The surface this nanobody covers on its target, a Corynebacterium N-acetyltransferase, is a helical face with a strand on one side and a short helical stretch on the other. All the structures and binding effects I describe come from computation, and none has been measured.

Target sequence: MRVVCCFLYKGLRCLSTPPPQTGQKPDTIRRKPMSEQKQNIEITHNEGQKRFVITVDSEAAGFASYVDGTDYRNFNHTVIKPEFRGRGLSSPLIQYALDDARTHGIRVHDSCSAVAHFINKNPEYAELKK

Starting nanobody, which is the first lead: EVQLVESGGGQVETGGSLRLSCQASGSISSIKSMAWFRQRPGKEREFVATIYIKTGILTYGSSVKGRFTISRDNAKSTVYLQMNSLKPEDTAVYYCYALLRGGHSWGQGTQVTVSS

Modelled complex:
């Protein structure tokens, strides 16, 4: 249950190299403002493979997969590729997947710890659980 | 404790454009993401677009990708939905939505009507 979600979970918890707050913003740091939003992030639903796929600039960055049950989807596998971790991608991916279930009247199970964690932090989605 | 007010709805011809606005007030520091949803006649409410405040990540529903753009103005706590190349099937009530650090908030909705 937790092994696959754990490495995604650790990636979310381990933010990549935040700038040092002590010493303020050194002039030589090449950090770009957030307003430059250069990533083209897309999420698609691959119904044949039963997964939601997140891409960054057309490169597959991760997925959230499910197994269908009677009148529900059990989200059991969430993966963000190592090179894409630390960018906050799992939350948009999971939200998209849960919103898709909501719009289709589909209840969910949250076997994946990443999905369970998302719902715990976003209680508006708790009503989707079966 | 977060209030959302939509504006910019109205009637437009096929192929036209509209820009919706959603202004947030109240405990706006608690907002994690802002989104647009819509409810088309006879359909369930569906996702349109989200912007994540902290990361700036944008996501879009498949039916609007390439035509709609979500953006925000941090100084005014306002999120926009630019809708281009509008089609009659885009006719819906559009709702602003905010995901908060312990809840959520919905706006009242604004009607968009795309005539053929």
């Amino acid at each position: 249950m937790r092994v696959v979600c754990c490495f995604l979970y650790k990636g979310l918890r381990c933010l990549s190299t935040p700038p040092p707050q002590t010493g303020q913003k050194p002039d030589t740091i090449r950090r770009k403002p957030m307003s430059e939003q250069k990533q083209n992030i897309e999420i698609t639903h691959n119904e044949g493979q039963k997964r939601f796929v997140i891409t960054v600039d057309s490169e597959a960055a991760g997925f959230a997969s499910y197994v269908d049950g009677t009148d529900y989807r059990n989200f059991n596998h969430t993966v963000i590729k190592p090179e894409f971790r630390g960018r906050g991608l799992s939350s948009p991916l999971i939200q998209y997947a849960l919103d898709d279930a909501r719009t289709h009247g589909i209840r969910v199970h949250d076997s994946c710890s990443a999905v369970a964690h998302f719902i715990n932090k976003n209680p508006e989605y708790a009503e989707l659980k079966k | 404790e977060v209030q959302l007010v939509e504006s910019g709805g109205g009637q437009v011809e096929t192929g036209g454009s509209l820009r919706l606005s959603c202004q947030a007030s109240g405990s706006i520091s608690s907002i994690k993401s802002m989104a647009w949803f819509r409810q088309r006649p006879g359909k369930e409410r569906e996702f349109v677009a989200t912007i994540y405040i902290k990361t700036g990540i944008l996501t879009y529903g498949s039916s609007v990708k390439g035509r709609f753009t979500i953006s925000r103005d941090n100084a005014k706590s306002t999120v926009y939905l630019q809708m281009n190349s509008l089609k009659p099937e885009d006719t819906a009530v559009y709702y602003c939505y905010a995901l908060l650090r312990g809840g959520h908030s919905w706006g009242q909705g604004t009607q968009v009507t795309v005539s053929s």

Numbering runs sequentially along each chain, and substitutions are always in the binder.

Start with Y52F and L58A in CDR2 plus Y97F in CDR3. The starting design has no reliable pose, so the old residues' contacts are unknown. When you put these into the binder, predicted affinity falls. The variant can't be placed either, so contacts offer no explanation.

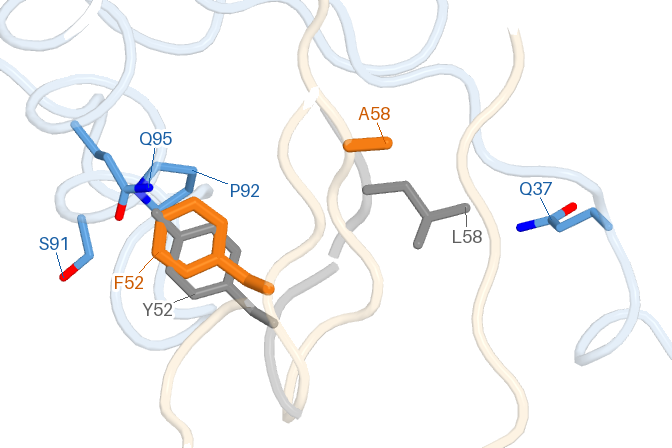
Y52F and L58A, with old side chains gray, new ones orange, and target Gln37, Ser91, Pro92 and Gln95 blue. Dashes in these pictures mark polar contacts in a single prediction; the text follows the consensus of the predictions, so the two can differ.

The T59Y, H104K variant is also built from the start, adding a ring to CDR2 and a positive charge to CDR3. It is predicted to be the weaker binder, again without a dependable pose.

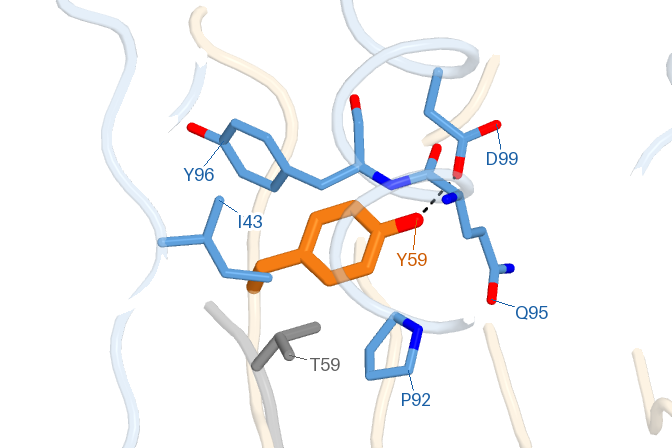
T59Y with target Ile43, Pro92, Tyr96 and Asp99.

G56Y and I57W put neighboring aromatics into CDR2. Relative to the current lead, they seem to disfavor complex formation in the model. The extra hydrophobic surface brings no settled binding mode.

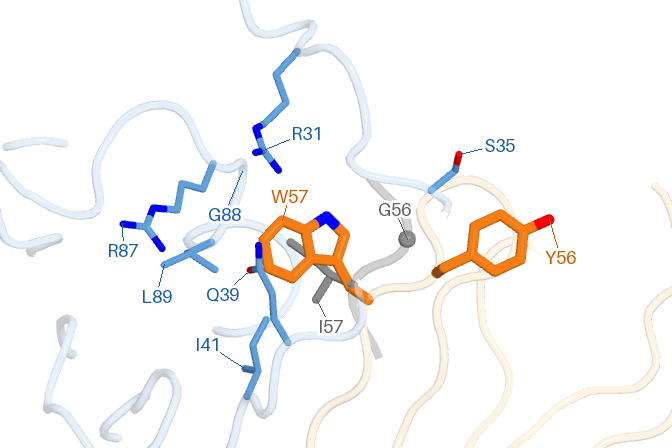
G56Y and I57W with target Ile41, Arg87, Gly88 and Leu89.

K54D reverses a CDR2 charge, and H104V puts a small hydrophobe in CDR3. With both in, computed affinity roughly holds. The pose stays uncertain, and the start remains the lead.

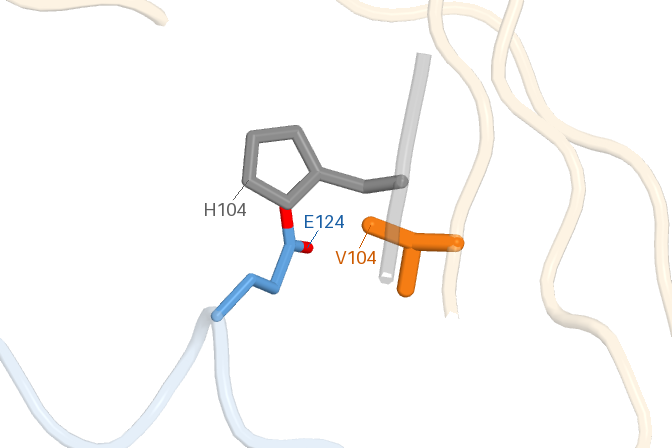
H104V with target Glu124.

The S33R, Y97W variant enlarges side chains in CDR1 and CDR3. It is expected to bind more weakly than the current lead, and its placement is too doubtful to say why.

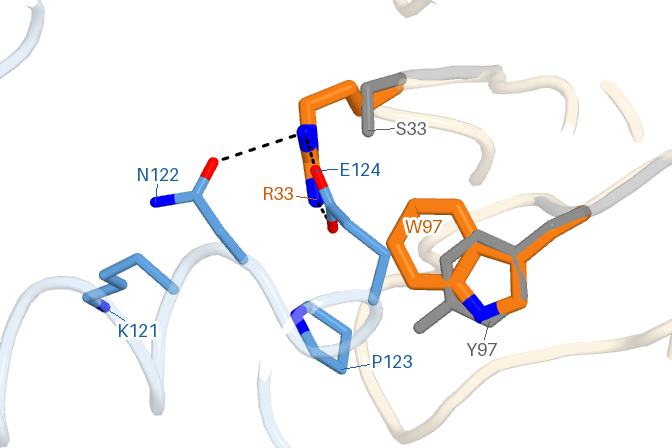
S33R and Y97W with target Lys121 through Glu124, the old binder overlaid on the new pose.

L100Y and G103S add a ring and a small polar side chain to CDR3. Relative to the start, they are predicted to favor complex formation strongly, and this becomes the current lead. A credible pose appears, with binder Tyr100 and Ser103 both just grazing target Glu124. Such light contacts hardly explain the gain. Replacing glycine may restrict the loop's shape, but neither substitution is tested alone.

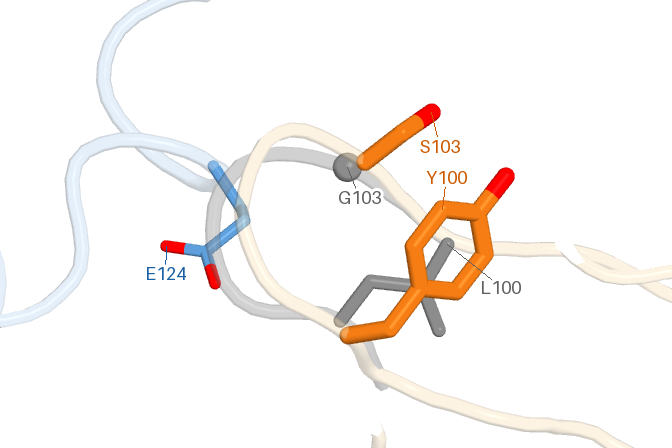
L100Y and G103S with target Glu124, the old binder overlaid on the new pose.

Next come K54G, L99T and Y100L. In the lead, Lys54 has no consistent partner, Leu99 rests against target Gln95, Glu124 and Tyr125, and the binder's Tyr100 grazes that same glutamate. When you put all three in, predicted affinity rises sharply, making this the current lead. Binder Gly54 still has no steady contact, Thr99 only brushes leucine's former partners, and the restored Leu100 grazes the glutamate. Meanwhile, binder Arg101 now lies against target Pro123. A smaller, polar residue at 99 may let CDR3 settle on this largely polar patch, though the credit can't be divided. Tyrosine at 100 is evidently dispensable here.

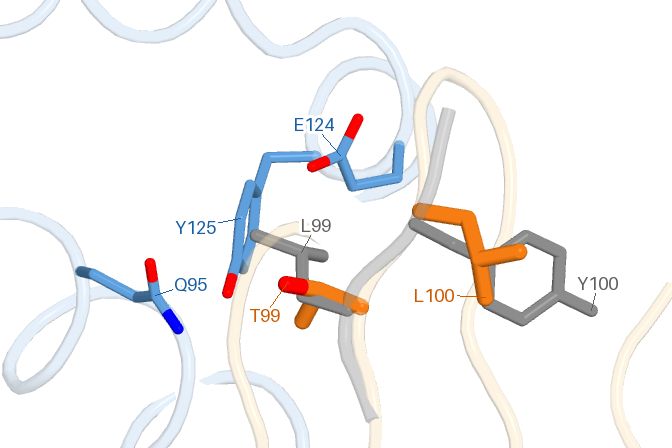
L99T and Y100L with target Gln95, Glu124 and Tyr125.

The G56I, L58Y, L100R variant is built from that lead, where Gly56, Leu58 and Leu100 lightly touch target Met34, Ile41 and Glu124, respectively. It is predicted to be much the weaker binder. Its Ile56 brushes target Gln37, its Tyr58 leans on target Lys38, and its Arg100 still only grazes the glutamate. Binder Lys32 gains a hydrogen bond to the backbone of target Lys121, and binder Lys65 a salt bridge to target Glu42. However, binder Tyr60 loses its backbone hydrogen bond with target Ile43. My inference is that a bulkier CDR2 disturbs this strand pairing, and the new polar contacts can't compensate.

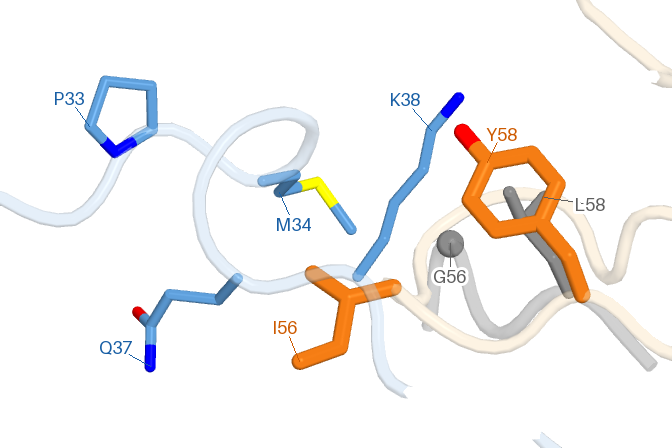
G56I and L58Y with target Pro33, Met34, Gln37 and Lys38.

Now take I57P and G102K. The lead's Ile57 sits against target Gly88 and Pro92, while its Gly102 backbone hydrogen-bonds to target Glu124. Relative to the current lead, the pair seems to disfavor the modelled complex heavily. Pro57 contacts target Ile41 and Pro92, and binder Tyr52 gains a hydrogen bond to target Gln95. But the new Lys102 merely skims target Pro123 and Glu124, without the backbone bond, and binder Arg101 loses its packing. CDR3 may need glycine's flexibility more than another positive charge, though proline could also strain CDR2.

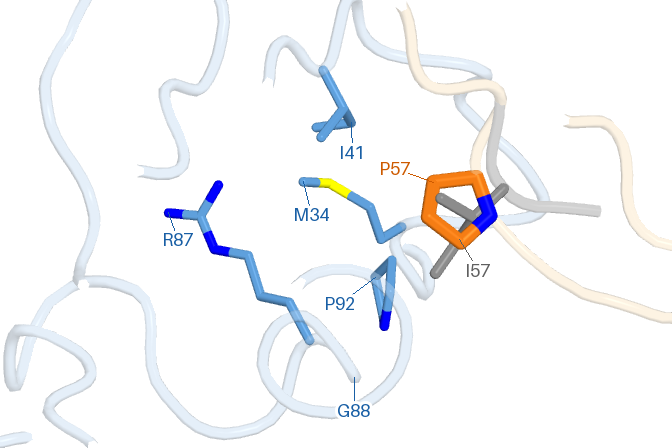
I57P with target Ile41, Gly88 and Pro92.

Y52T, T55L and T59F all alter CDR2. Binder Tyr52 lies against target Pro92 and Gln95, binder Thr55 brushes target Lys32, and binder Thr59 nestles against target Ile41 and Ile43. When you make these substitutions, computed affinity falls steeply. No trustworthy pose remains. Losing the ring at 52 or crowding the strand at 59 could each be responsible.

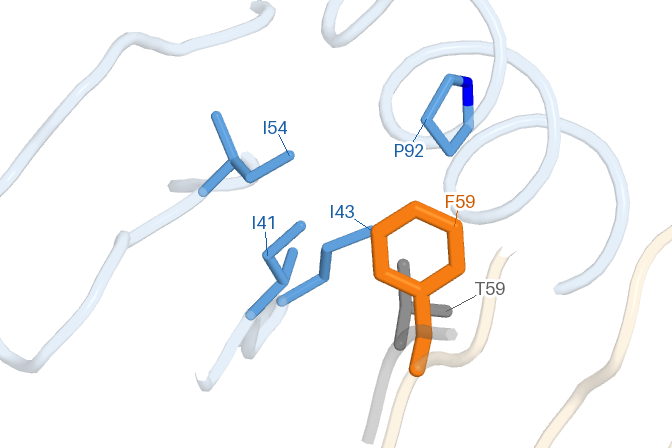
T59F with target Ile41, Ile43, Ile54 and Pro92.

The S33P, Y52F, I57F variant comes from the same lead, whose Ser33 hydrogen-bonds to target Gln95 and whose Tyr52 and Ile57 both meet target Pro92. It is expected to bind far more weakly, and it can't be placed reliably. Proline has neither serine's hydroxyl nor a backbone NH, and phenylalanine may fit poorly at 57, but these effects aren't separated.

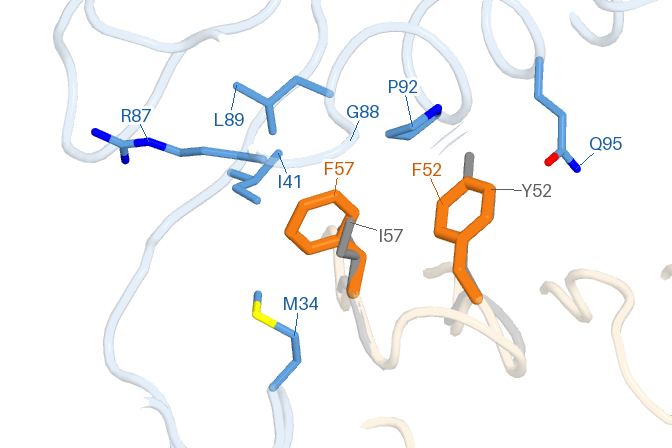
Y52F and I57F with target Gly88, Pro92 and Gln95.

Consider L58Y, T59N and Y97L. The lead's Leu58 and Thr59 lie along the target strand, while its Tyr97 hydrogen-bonds to target Asp99 and Arg102 and presses against the aspartate. Relative to that lead, the set is predicted to disfavor complex formation strongly. The pose becomes uncertain. Leucine can't reproduce tyrosine's side-chain hydrogen bonds, a plausible cost alongside any disturbance at the strand.

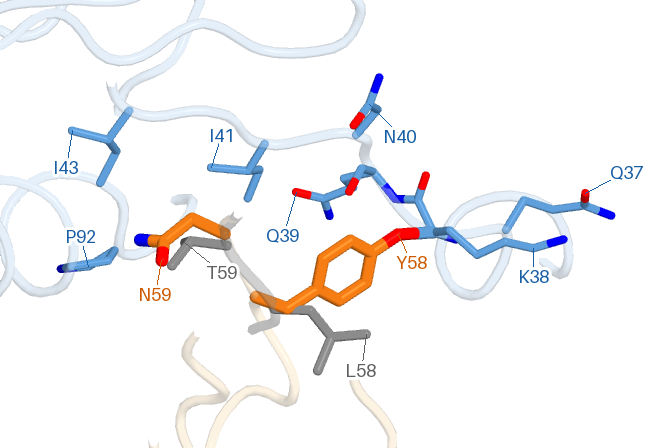
L58Y and T59N with target Lys38, Ile41 and Ile43.

G56L, I57V and G102K replace a glycine grazing target Met34, the isoleucine on target Gly88 and Pro92, and the glycine bonded to target Glu124. Put them into the binder and predicted affinity drops a long way, leaving no convincing pose. G102K is a suspect, since both variants carrying it fare badly, but both also change binder Ile57.

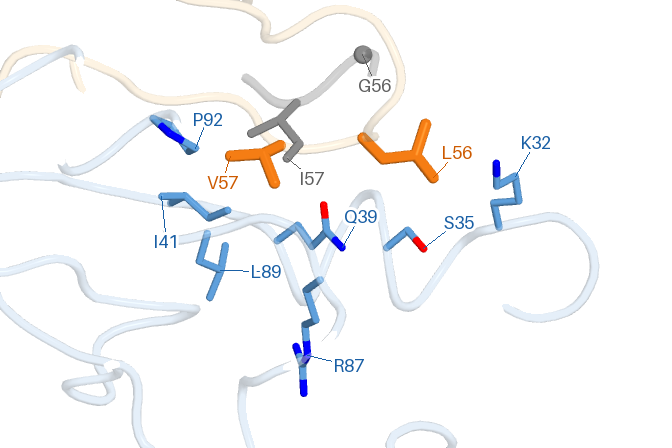
G56L and I57V with target Ile41, Arg87, Leu89 and Pro92.

The T55Y, T59W variant replaces the lead's threonines that skim target Lys32 and rest on target Ile41 and Ile43, respectively. It is modelled as a much weaker binder, with no well-defined placement. Tryptophan is probably too large where the two backbones approach, although Tyr55 may contribute.

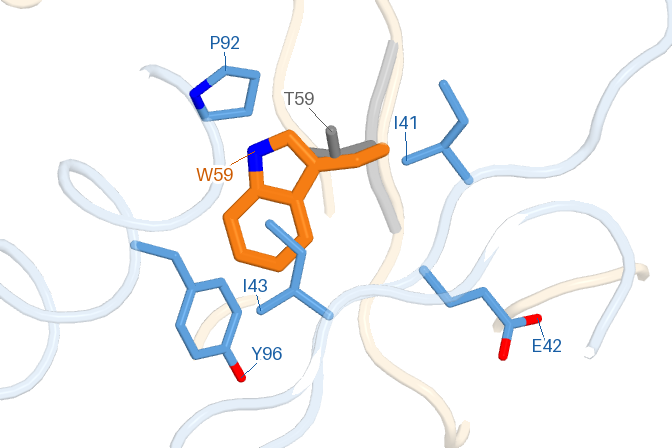
T59W with target Ile41, Glu42, Ile43 and Tyr96, the variant overlaid on the earlier design's pose.

K32S, L58F and T59V reach both flanks of the site. Binder Lys32 hydrogen-bonds to target Asn122 and forms a salt bridge with target Glu124, while binder Leu58 and Thr59 meet the strand. Relative to the current lead, these substitutions are computed to disfavor the complex greatly. The new Ser32 only grazes the glutamate, Phe58 leans on target Lys38, and binder Val59 contacts target Glu42 and Ile43. Binder Tyr60 again loses its backbone bond to target Ile43. Both the missing charge pair and the loosened strand probably matter.

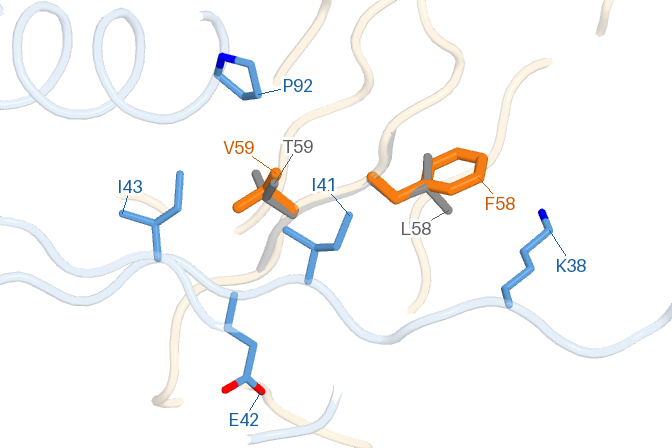
L58F and T59V with target Lys38, Ile41, Glu42 and Ile43, the old binder overlaid on the new pose.

The best design overall therefore carries K54G, L99T and G103S, with position 100 back to leucine. It has a confidently modelled interface and is predicted to bind far better than the start.

Final sequence: EVQLVESGGGQVETGGSLRLSCQASGSISSIKSMAWFRQRPGKEREFVATIYIGTGILTYGSSVKGRFTISRDNAKSTVYLQMNSLKPEDTAVYYCYATLRGSHSWGQGTQVTVSS

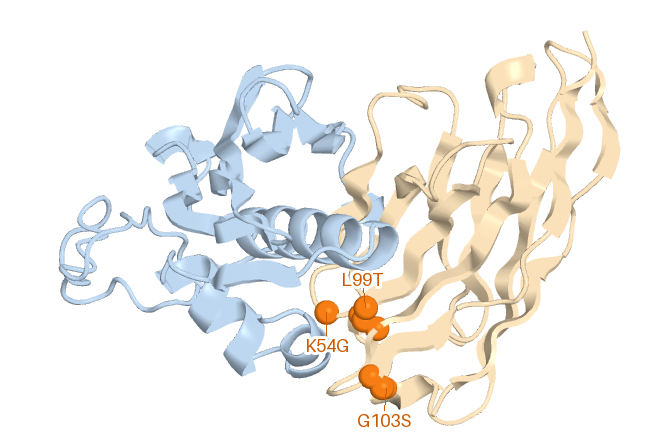
The final complex, with the target pale blue, the binder pale orange, and side chains that differ from the start as orange spheres.

What the predictions favor, then, is keeping small residues at binder positions 54, 99 and 103, as a set, while unchanged residues carry the interface. Along the strand, preserve the backbone pairing of binder Tyr60 with target Ile41 and Ile43, next to a compact threonine at 59. On the central helix, keep the binder's aromatic Tyr52 and aliphatic Ile57 against target Pro92, its Ser33 for hydrogen bonding to target Gln95, and its Tyr97 for target Asp99 and Arg102. Framework aromatics add packing, with Phe47 on target Tyr96 and both Phe37 and Trp106 on target Thr103. Around target Pro123 and Glu124, the models favor the binder's positive Lys32, long Arg101 and flexible Gly102.

The predictions argue against extra bulk across binder positions 55 to 59, including aromatics at 58, against lysine at 102, and against removing the hydrogen-bonding side chains at 32, 33 and 97. Every variant changes several residues, so treat these as recurring patterns rather than isolated effects.